Fitting a helical minibinder to a DUF3168 sheet and its acidic loop

This site posed a mixed chemical problem. A sheet bearing aromatic and small hydrophobic side chains lay beside a loop rich in carboxylates, so a binder had to cover greasy surface while accommodating nearby charges. The target was a DUF3168 domain-containing protein from Alphaproteobacteria, and the binder was a helical miniprotein of 87 residues.

Target sequence: MSAGWELQKAVYDALSVPGVLAAPVYDDVPQGAAMPYVAIGDSTIALAGSKTDDGEDHSLTLHVWSQYAGRRETKELLGQIKAALHGRPLVLSGHALVRLRFDFASDFADVDEQTRHGVIRFAALTNPD

Starting binder: DLDDVESLEEFARLADRVFRAQMSSLSPADRRRFGKRARRRFEAMAEALLGQLGPRDAAFLLVEVAYREARRRGDVSYREFLELVAQ

Computed backbone of the complex, before any changes:
């Protein structure tokens, strides 16, 4: 499978371990899913620079939704995602994960003022094995 | 379109189109409910993303964020959402 698919799968598996997140994680969010939850967004892939080999740079975004009154639940979930992924040596079948690095996180009120939407982005570098 | 966003002015024009696409995906009742506060919240979000990224990267993420919000509310595809933005 592609490095992008293996990365998404490894991220899903890491976040699905009991006790890691205080909410379910989905790669395909069911209609009407109860909040809070975490959704894995599509990664974007660019070839790594032409310096050494044919590695790939990935940009991975995850989304948090919450209806807790206030910002705490969203910020806690973003922190849990960061702790679970930043710098972690996830195992990708057929690929080496060279680096997985936190980029940034932000959270916003949705147009529905009762819902908060958090985003967190990671940069990853993979090499073929 | 998104690959063409290289300046703050181009980002601001894109953000306006994305906001209008998001609002047009809502029912008339929801549009009335959210009112003028929806624009201020959207603009704050867009500014926060731009503060973290350059205009092109911020544009891609803004479209993704807005799409995910629209998708949560209805059965809109990514392609359909992009068509709304292009209007």
């Amino acid at each position: 499978m592609s490095a992008g698919w293996e990365l998404q799968k490894a991220v899903y598996d890491a976040l699905s371990v009991p006790g890691v997140l205080a909410a379910p994680v989905y790669d395909d969010v069911p209609q009407g899913a109860a909040m809070p939850y975490v959704a894995i967004g599509d990664s974007t892939i660019a070839l790594a620079g032409s310096k050494t080999d044919d590695g790939e740079d990935h940009s991975l975004t995850l989304h948090v939704w919450s209806q807790y009154a206030g910002r705490r639940e969203t910020k806690e979930l973003l922190g849990q995602i960061k702790a679970a992924l930043h710098g972690r040596p996830l195992v990708l079948s057929g690929h080496a994960l060279v680096r997985l690095r936190f980029d940034f996180a932000s959270d916003f009120a949705d147009v529905d003022e009762q819902t908060r939407h958090g985003v967190i982005r990671f940069a990853a570098l993979t090499n073929p094995d | 379109d998104l690959d063409d966003v290289e300046s703050l002015e181009e980002f601001a024009r894109l953000a306006d189109r994305v906001f209008r696409a998001q609002m047009s995906s809502l029912s008339p009742a929801d549009r009335r409910r959210f009112g003028k506060r929806a624009r201020r919240r959207f603009e704050a979000m867009a500014e926060a993303l731009l503060g973290q990224l350059g205009p092109r990267d911020a544009a891609f993420l803004l479209v993704e964020v807005a799409y995910r919000e629209a998708r949560r509310r209805g059965d809109v595809s990514y392609r359909e959402f992009l068509e709304l933005v292009a209007q």

All structures and binding effects described here were calculated, and none was measured. Each mutant was made from the best design so far, called the template, and compared with it. Substitutions always refer to the binder.

The first mutant changed Asp57 to Ala in helix 4, and predicted binding was greatly reduced. The aspartate had only grazed the target's Arg121, yet without it the binder could not be placed reliably. A lost charge attraction may have contributed, but so faint a contact hardly explained the size of the effect.

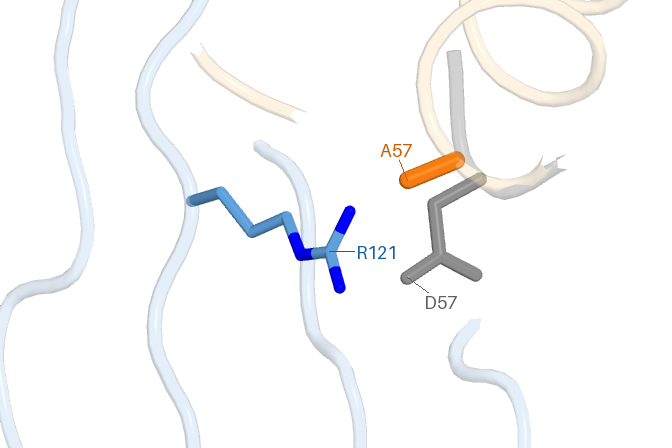
Asp57 to Ala overlaid on the template's pose near target Arg121, with the old side chain gray, the new one orange and target residues blue. The close-ups each come from a single predicted structure, whose polar contacts are dashed; the discussion ignores those that don't recur across predictions.

Arg33 to Tyr, in helix 2, was computed to be unfavorable. The arginine had brushed target Asp112, whereas tyrosine found no lasting partner. The binder's Arg41 also lost its hold on target Val111 and the Asp110 backbone, suggesting that removing a positive charge loosened the fit to the acidic loop.

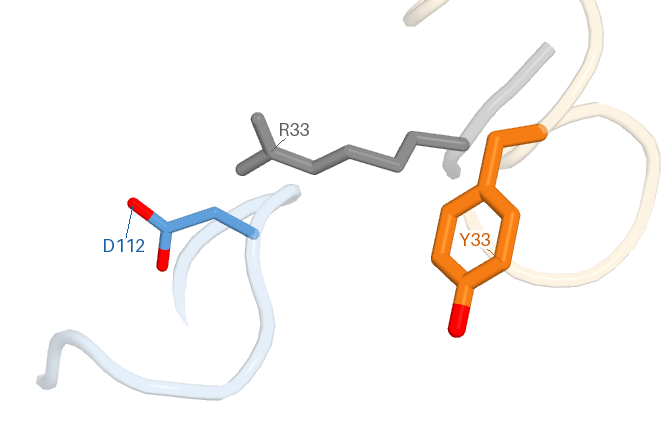
Arg33 to Tyr beside target Asp112.

With Glu69 to Asn in helix 4, predicted binding was essentially unchanged. The glutamate had hydrogen-bonded to target His117 but sat near the like charge of Asp110. Asparagine bonded to Asp110 and touched Trp65 while giving up His117, apparently an even trade.

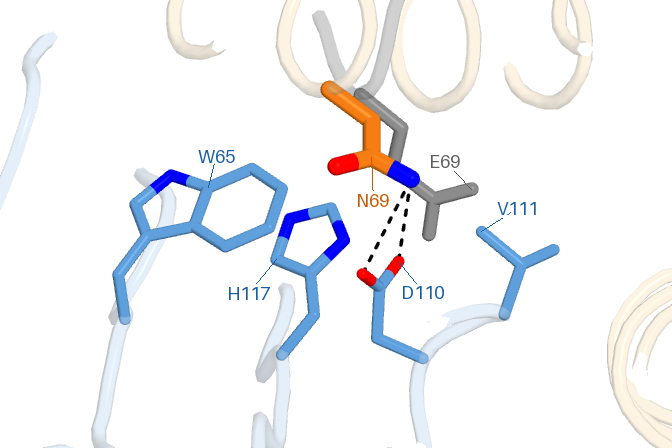
Glu69 to Asn among target Trp65, Asp110, Val111 and His117.

The next mutant combined Arg33 to Glu, Gln52 to Met, Leu61 to His and Glu64 to Tyr, and was far inferior by the score. No dependable complex emerged. In the template, Gln52 and Leu61 had rested against target Phe104, Glu64 had hydrogen-bonded to target His63, and Arg33 had lain near the acidic loop. The damage could not be assigned to any one substitution.

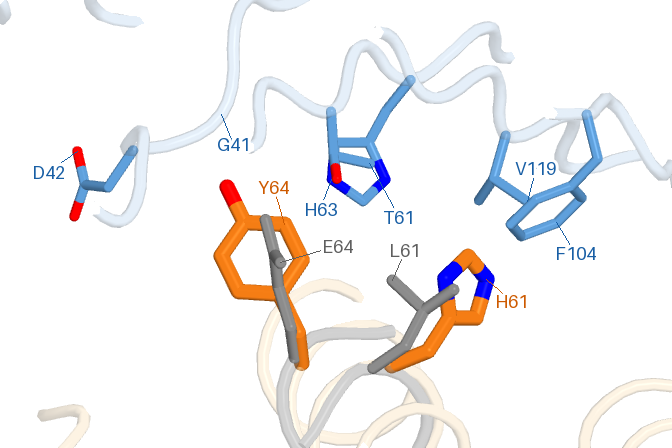
Glu64 to Tyr and Leu61 to His overlaid on the template's pose, with target Thr61, His63, Phe104 and Val119.

Arg41 to Val, in helix 3, was computed to be strongly unfavorable. The arginine had formed a salt bridge with target Glu113 and hydrogen bonds to the backbone of Asp110 and Val111. A short hydrocarbon side chain could supply neither, which probably explained why the binder's placement became uncertain.

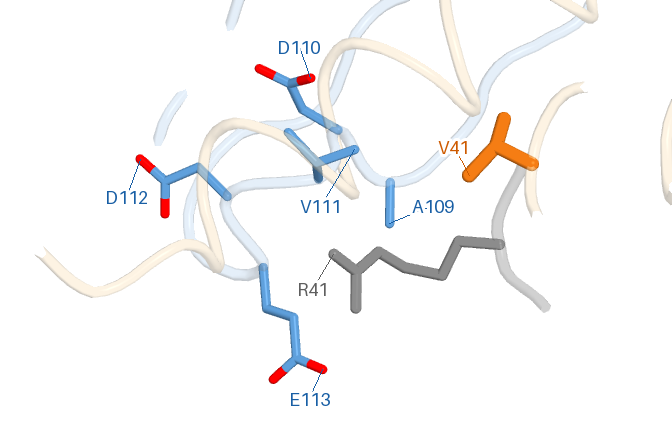
Arg41 to Val overlaid on the template's pose beside the target loop from Ala109 to Glu113.

Changing Glu69 to Gln left predicted binding about level. Glutamine kept the hydrogen bond to target His117, shed the charge conflict with Asp110 and touched Trp65. However, binder Leu49 lost contact with target Phe104, and the local tidying brought no net gain.

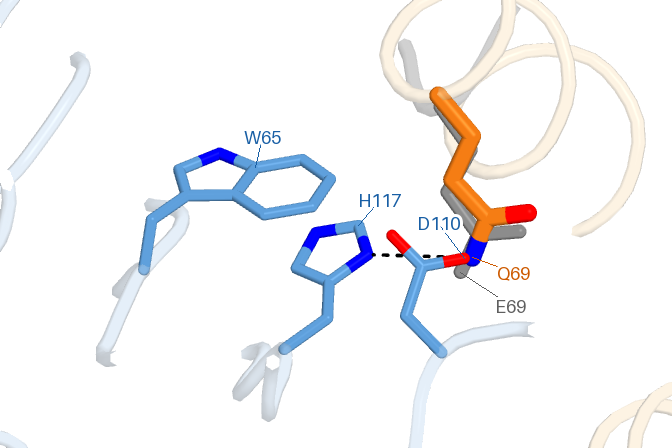
Glu69 to Gln with target Trp65, Asp110 and His117.

Leu61 to Met, in helix 4, improved predicted binding. Leucine had reached only target Phe104, while methionine also lay against Val119 and Arg121, and binder Val65 gained contact with target Phe108. The longer, flexible side chain seemed to follow this patch of sheet more closely. This mutant became the template.

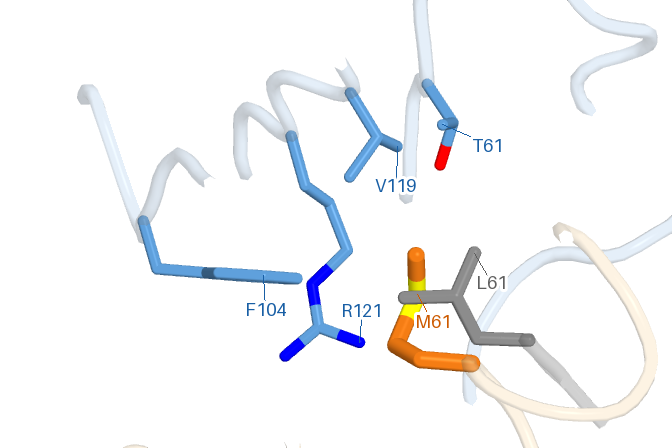
Leu61 to Met among target Thr61, Phe104, Val119 and Arg121.

Glu64 to His made the design much inferior by the score. The glutamate had lain against target His63 and hydrogen-bonded to it, and the mutant had no trustworthy binding position. A flexible carboxylate presumably suited that histidine better than a second ring did.

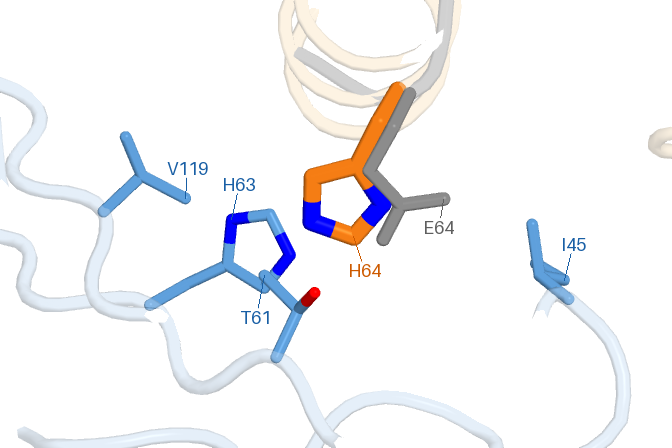
Glu64 to His overlaid on the template's pose near target Ile45, Thr61, His63 and Val119.

Phe34 to Met, Met61 to Arg, Arg68 to Met and Arg73 to Lys together reduced predicted binding sharply. The new methionines kept their predecessors' partners, and Lys73 paired with target Asp112 as well as Asp110. Arg61, though, lost target Val119 and brought a positive charge close to Arg121. The salt bridge from binder Asp57 to Arg121 disappeared, as did the hydrogen bond from binder Glu64 to His63. Repulsion at position 61 was a plausible cause, but was not tested alone.

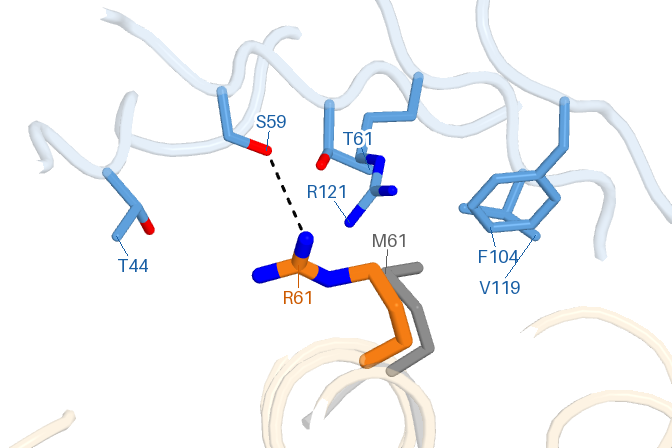
Met61 to Arg with target Thr61, Phe104, Val119 and Arg121.

Gln52 to Val, in helix 3, was computed to be neutral. Valine stayed against target Phe104 but could not keep the glutamine's hydrogen bond to Ser106, while binder Ala38 gained contact with target Val111. That hydrogen bond appeared dispensable in this template.

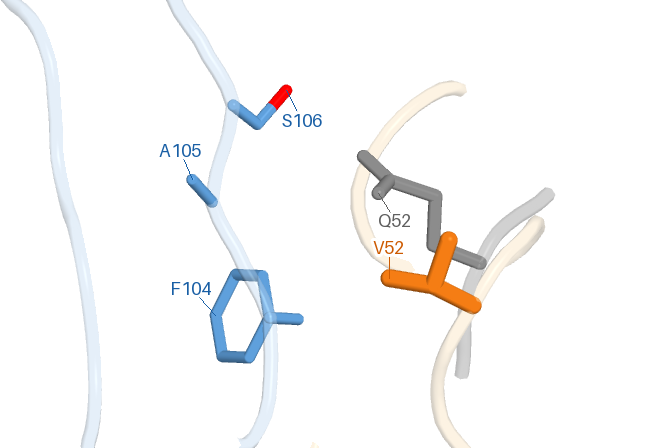
Gln52 to Val beside target Phe104, Ala105 and Ser106.

A mutant carrying Phe34 to Leu, Ala48 to Leu, Met61 to Phe and Val65 to Thr was computed to be highly unfavorable. It yielded no reliable complex to inspect. Binder Met61 and Val65 had covered target Phe104, Phe108 and Val119, so a rigid ring and a hydroxyl may have fitted poorly there. The substitutions at position 34, by the loop, and position 48, by Phe108, could not be excluded.

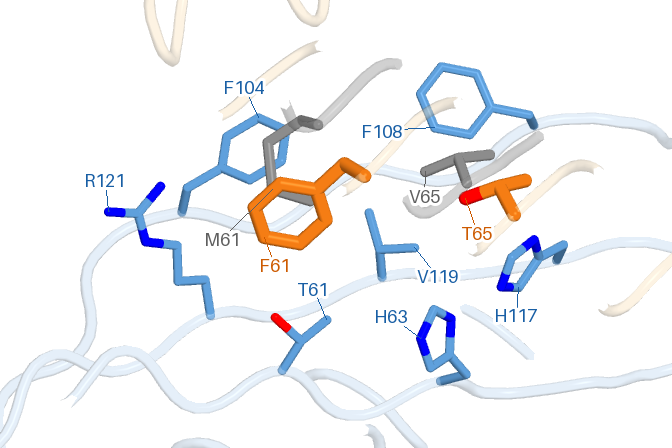
Met61 to Phe and Val65 to Thr overlaid on the template's pose, with target Phe104, Phe108, His117 and Val119.

Arg68 to Trp, in helix 4, was superior by the score. Arginine had touched only target His63, whereas the indole also spread over Ala39 and Gly41. Those small residues likely left room for a broad, flat ring. Trp68 joined Met61 in the template.

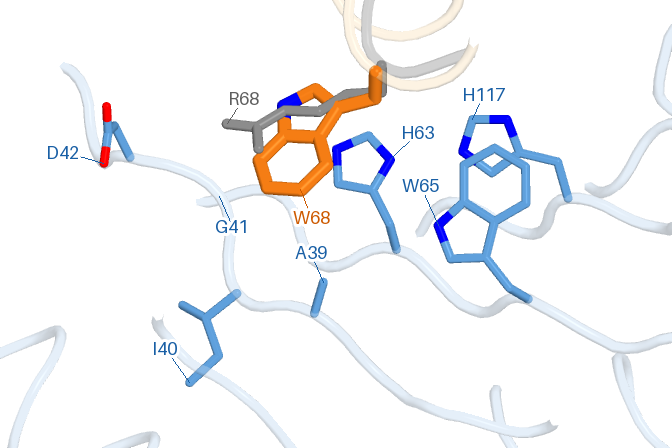
Arg68 to Trp over target Ala39, Gly41, His63 and Trp65.

For Tyr78 to Arg in helix 5, predicted binding hardly moved. Tyrosine had no persistent target contact, and arginine merely skimmed target Asp42, probably too peripherally to matter. A new hydrogen bond from binder Trp68 to target His63 brought no evident benefit either.

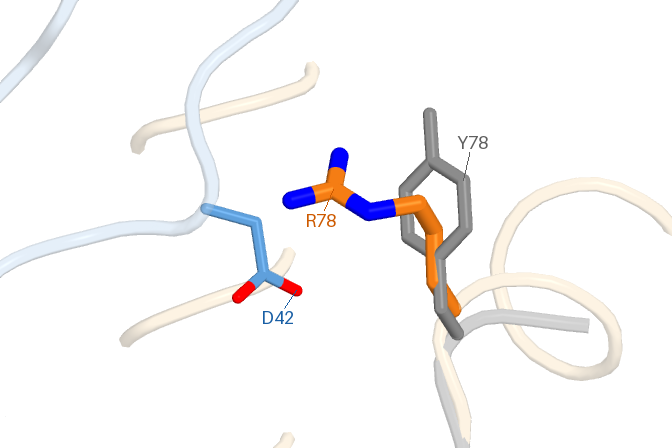
Tyr78 to Arg near target Asp42.

The combination of Phe34 to Leu, Ala48 to Gln, Val65 to Ala and Glu69 to Gln was computed to be favorable. Where alanine had scarcely reached target Phe108, Gln48 hydrogen-bonded to Ser106 and the Asp107 backbone. Gln69 kept the bond to target His117 without repelling Asp110. The smaller Leu34 and Ala65 covered less, retaining only target Asp112 and Phe108, respectively. Since Gln69 alone had been neutral in an earlier template, the new bonds from Gln48 were an attractive explanation, though an unproven one. All four substitutions were carried forward.

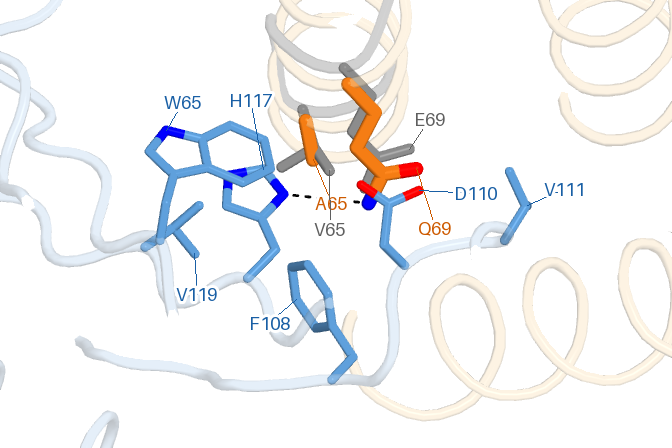
Glu69 to Gln and Val65 to Ala with target Trp65, Phe108, Asp110, His117 and Val119.

Predicted binding was reduced when Arg41 to Asn, Gln52 to Tyr, Phe60 to Ile and Tyr67 to Val were made together. Asn41 bonded to the target's Asp110 backbone but no longer reached Val111 or Glu113. Tyr52 leaned on target Phe104 in place of the glutamine's hydrogen bonds to Ser106 and the Ala105 backbone. Ile60 picked up target Leu47, and position 67 stayed out of contact. The weaker loop coverage echoed the valine result at position 41, although the cause was not isolated.

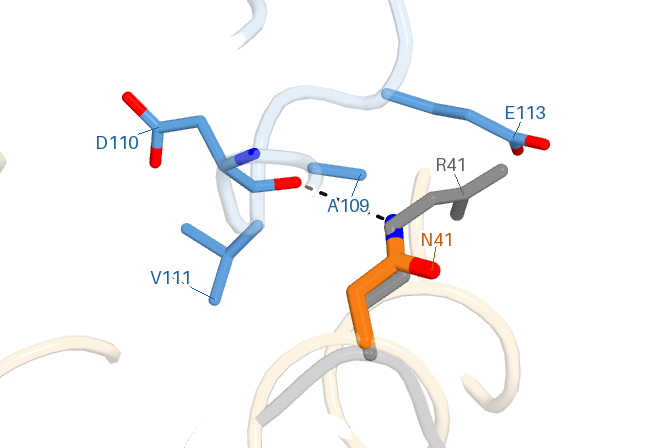
Arg41 to Asn beside target Ala109, Asp110, Val111 and Glu113.

Phe19 to Trp, in helix 1, was about equal to the template by the score. Phenylalanine had made no consistent contact, and tryptophan only just reached target Val111. Binder Arg41 gained hydrogen bonds to the loop backbone while binder Trp68 lost contact with target Trp65, and the substitution was not kept.

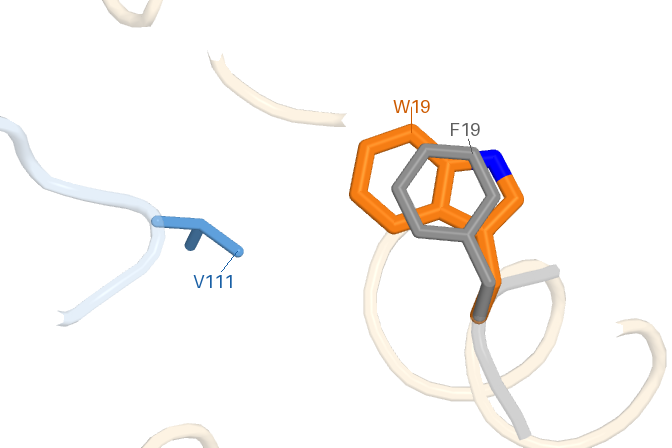
Phe19 to Trp near target Val111.

The best design overall therefore carried Leu34, Gln48, Met61, Ala65, Trp68 and Gln69. It was far superior to the start by the score, with a confidently predicted interface.

Final binder: DLDDVESLEEFARLADRVFRAQMSSLSPADRRRLGKRARRRFEAMAEQLLGQLGPRDAAFMLVEAAYWQARRRGDVSYREFLELVAQ

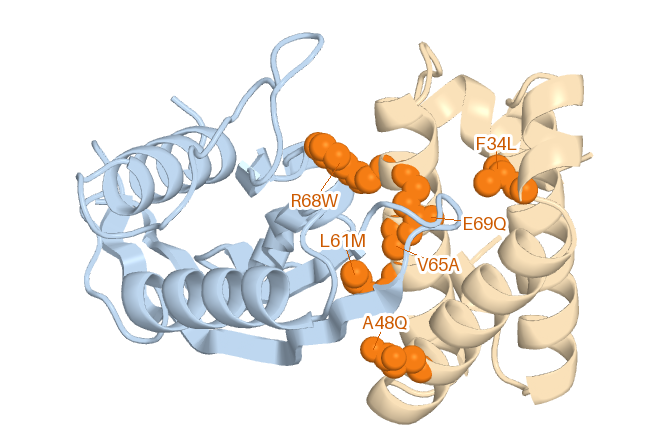
The final complex, with the target pale blue, the binder pale orange and side chains that differ from the start as orange spheres.

The predictions favored a binder whose helices 3 and 4 covered the sheet with well-fitted hydrophobic side chains. The clearest gains were flexible methionine at 61, against target Phe104, Val119 and Arg121, and broad tryptophan at 68, over target Ala39, Gly41 and His63. Binder Met45, Leu49, Leu53 and Ala65 completed the cover of target Phe104 and Phe108.

Around that core, the models favored keeping arginine at 41 for the acidic loop, aspartate at 57 for target Arg121 and glutamate at 64 for target His63. Binder Arg37, Arg72 and Arg73 supplied salt bridges to the loop, and Gln48 bonded along the strand, though their separate worth was untested. Positions 52 and 69 tolerated some variation. The changes to avoid were shortening Arg41, stripping the charge from Arg33 or Asp57, putting a ring at 64 and, on evidence from combined substitutions only, placing a positive charge or a rigid ring at 61.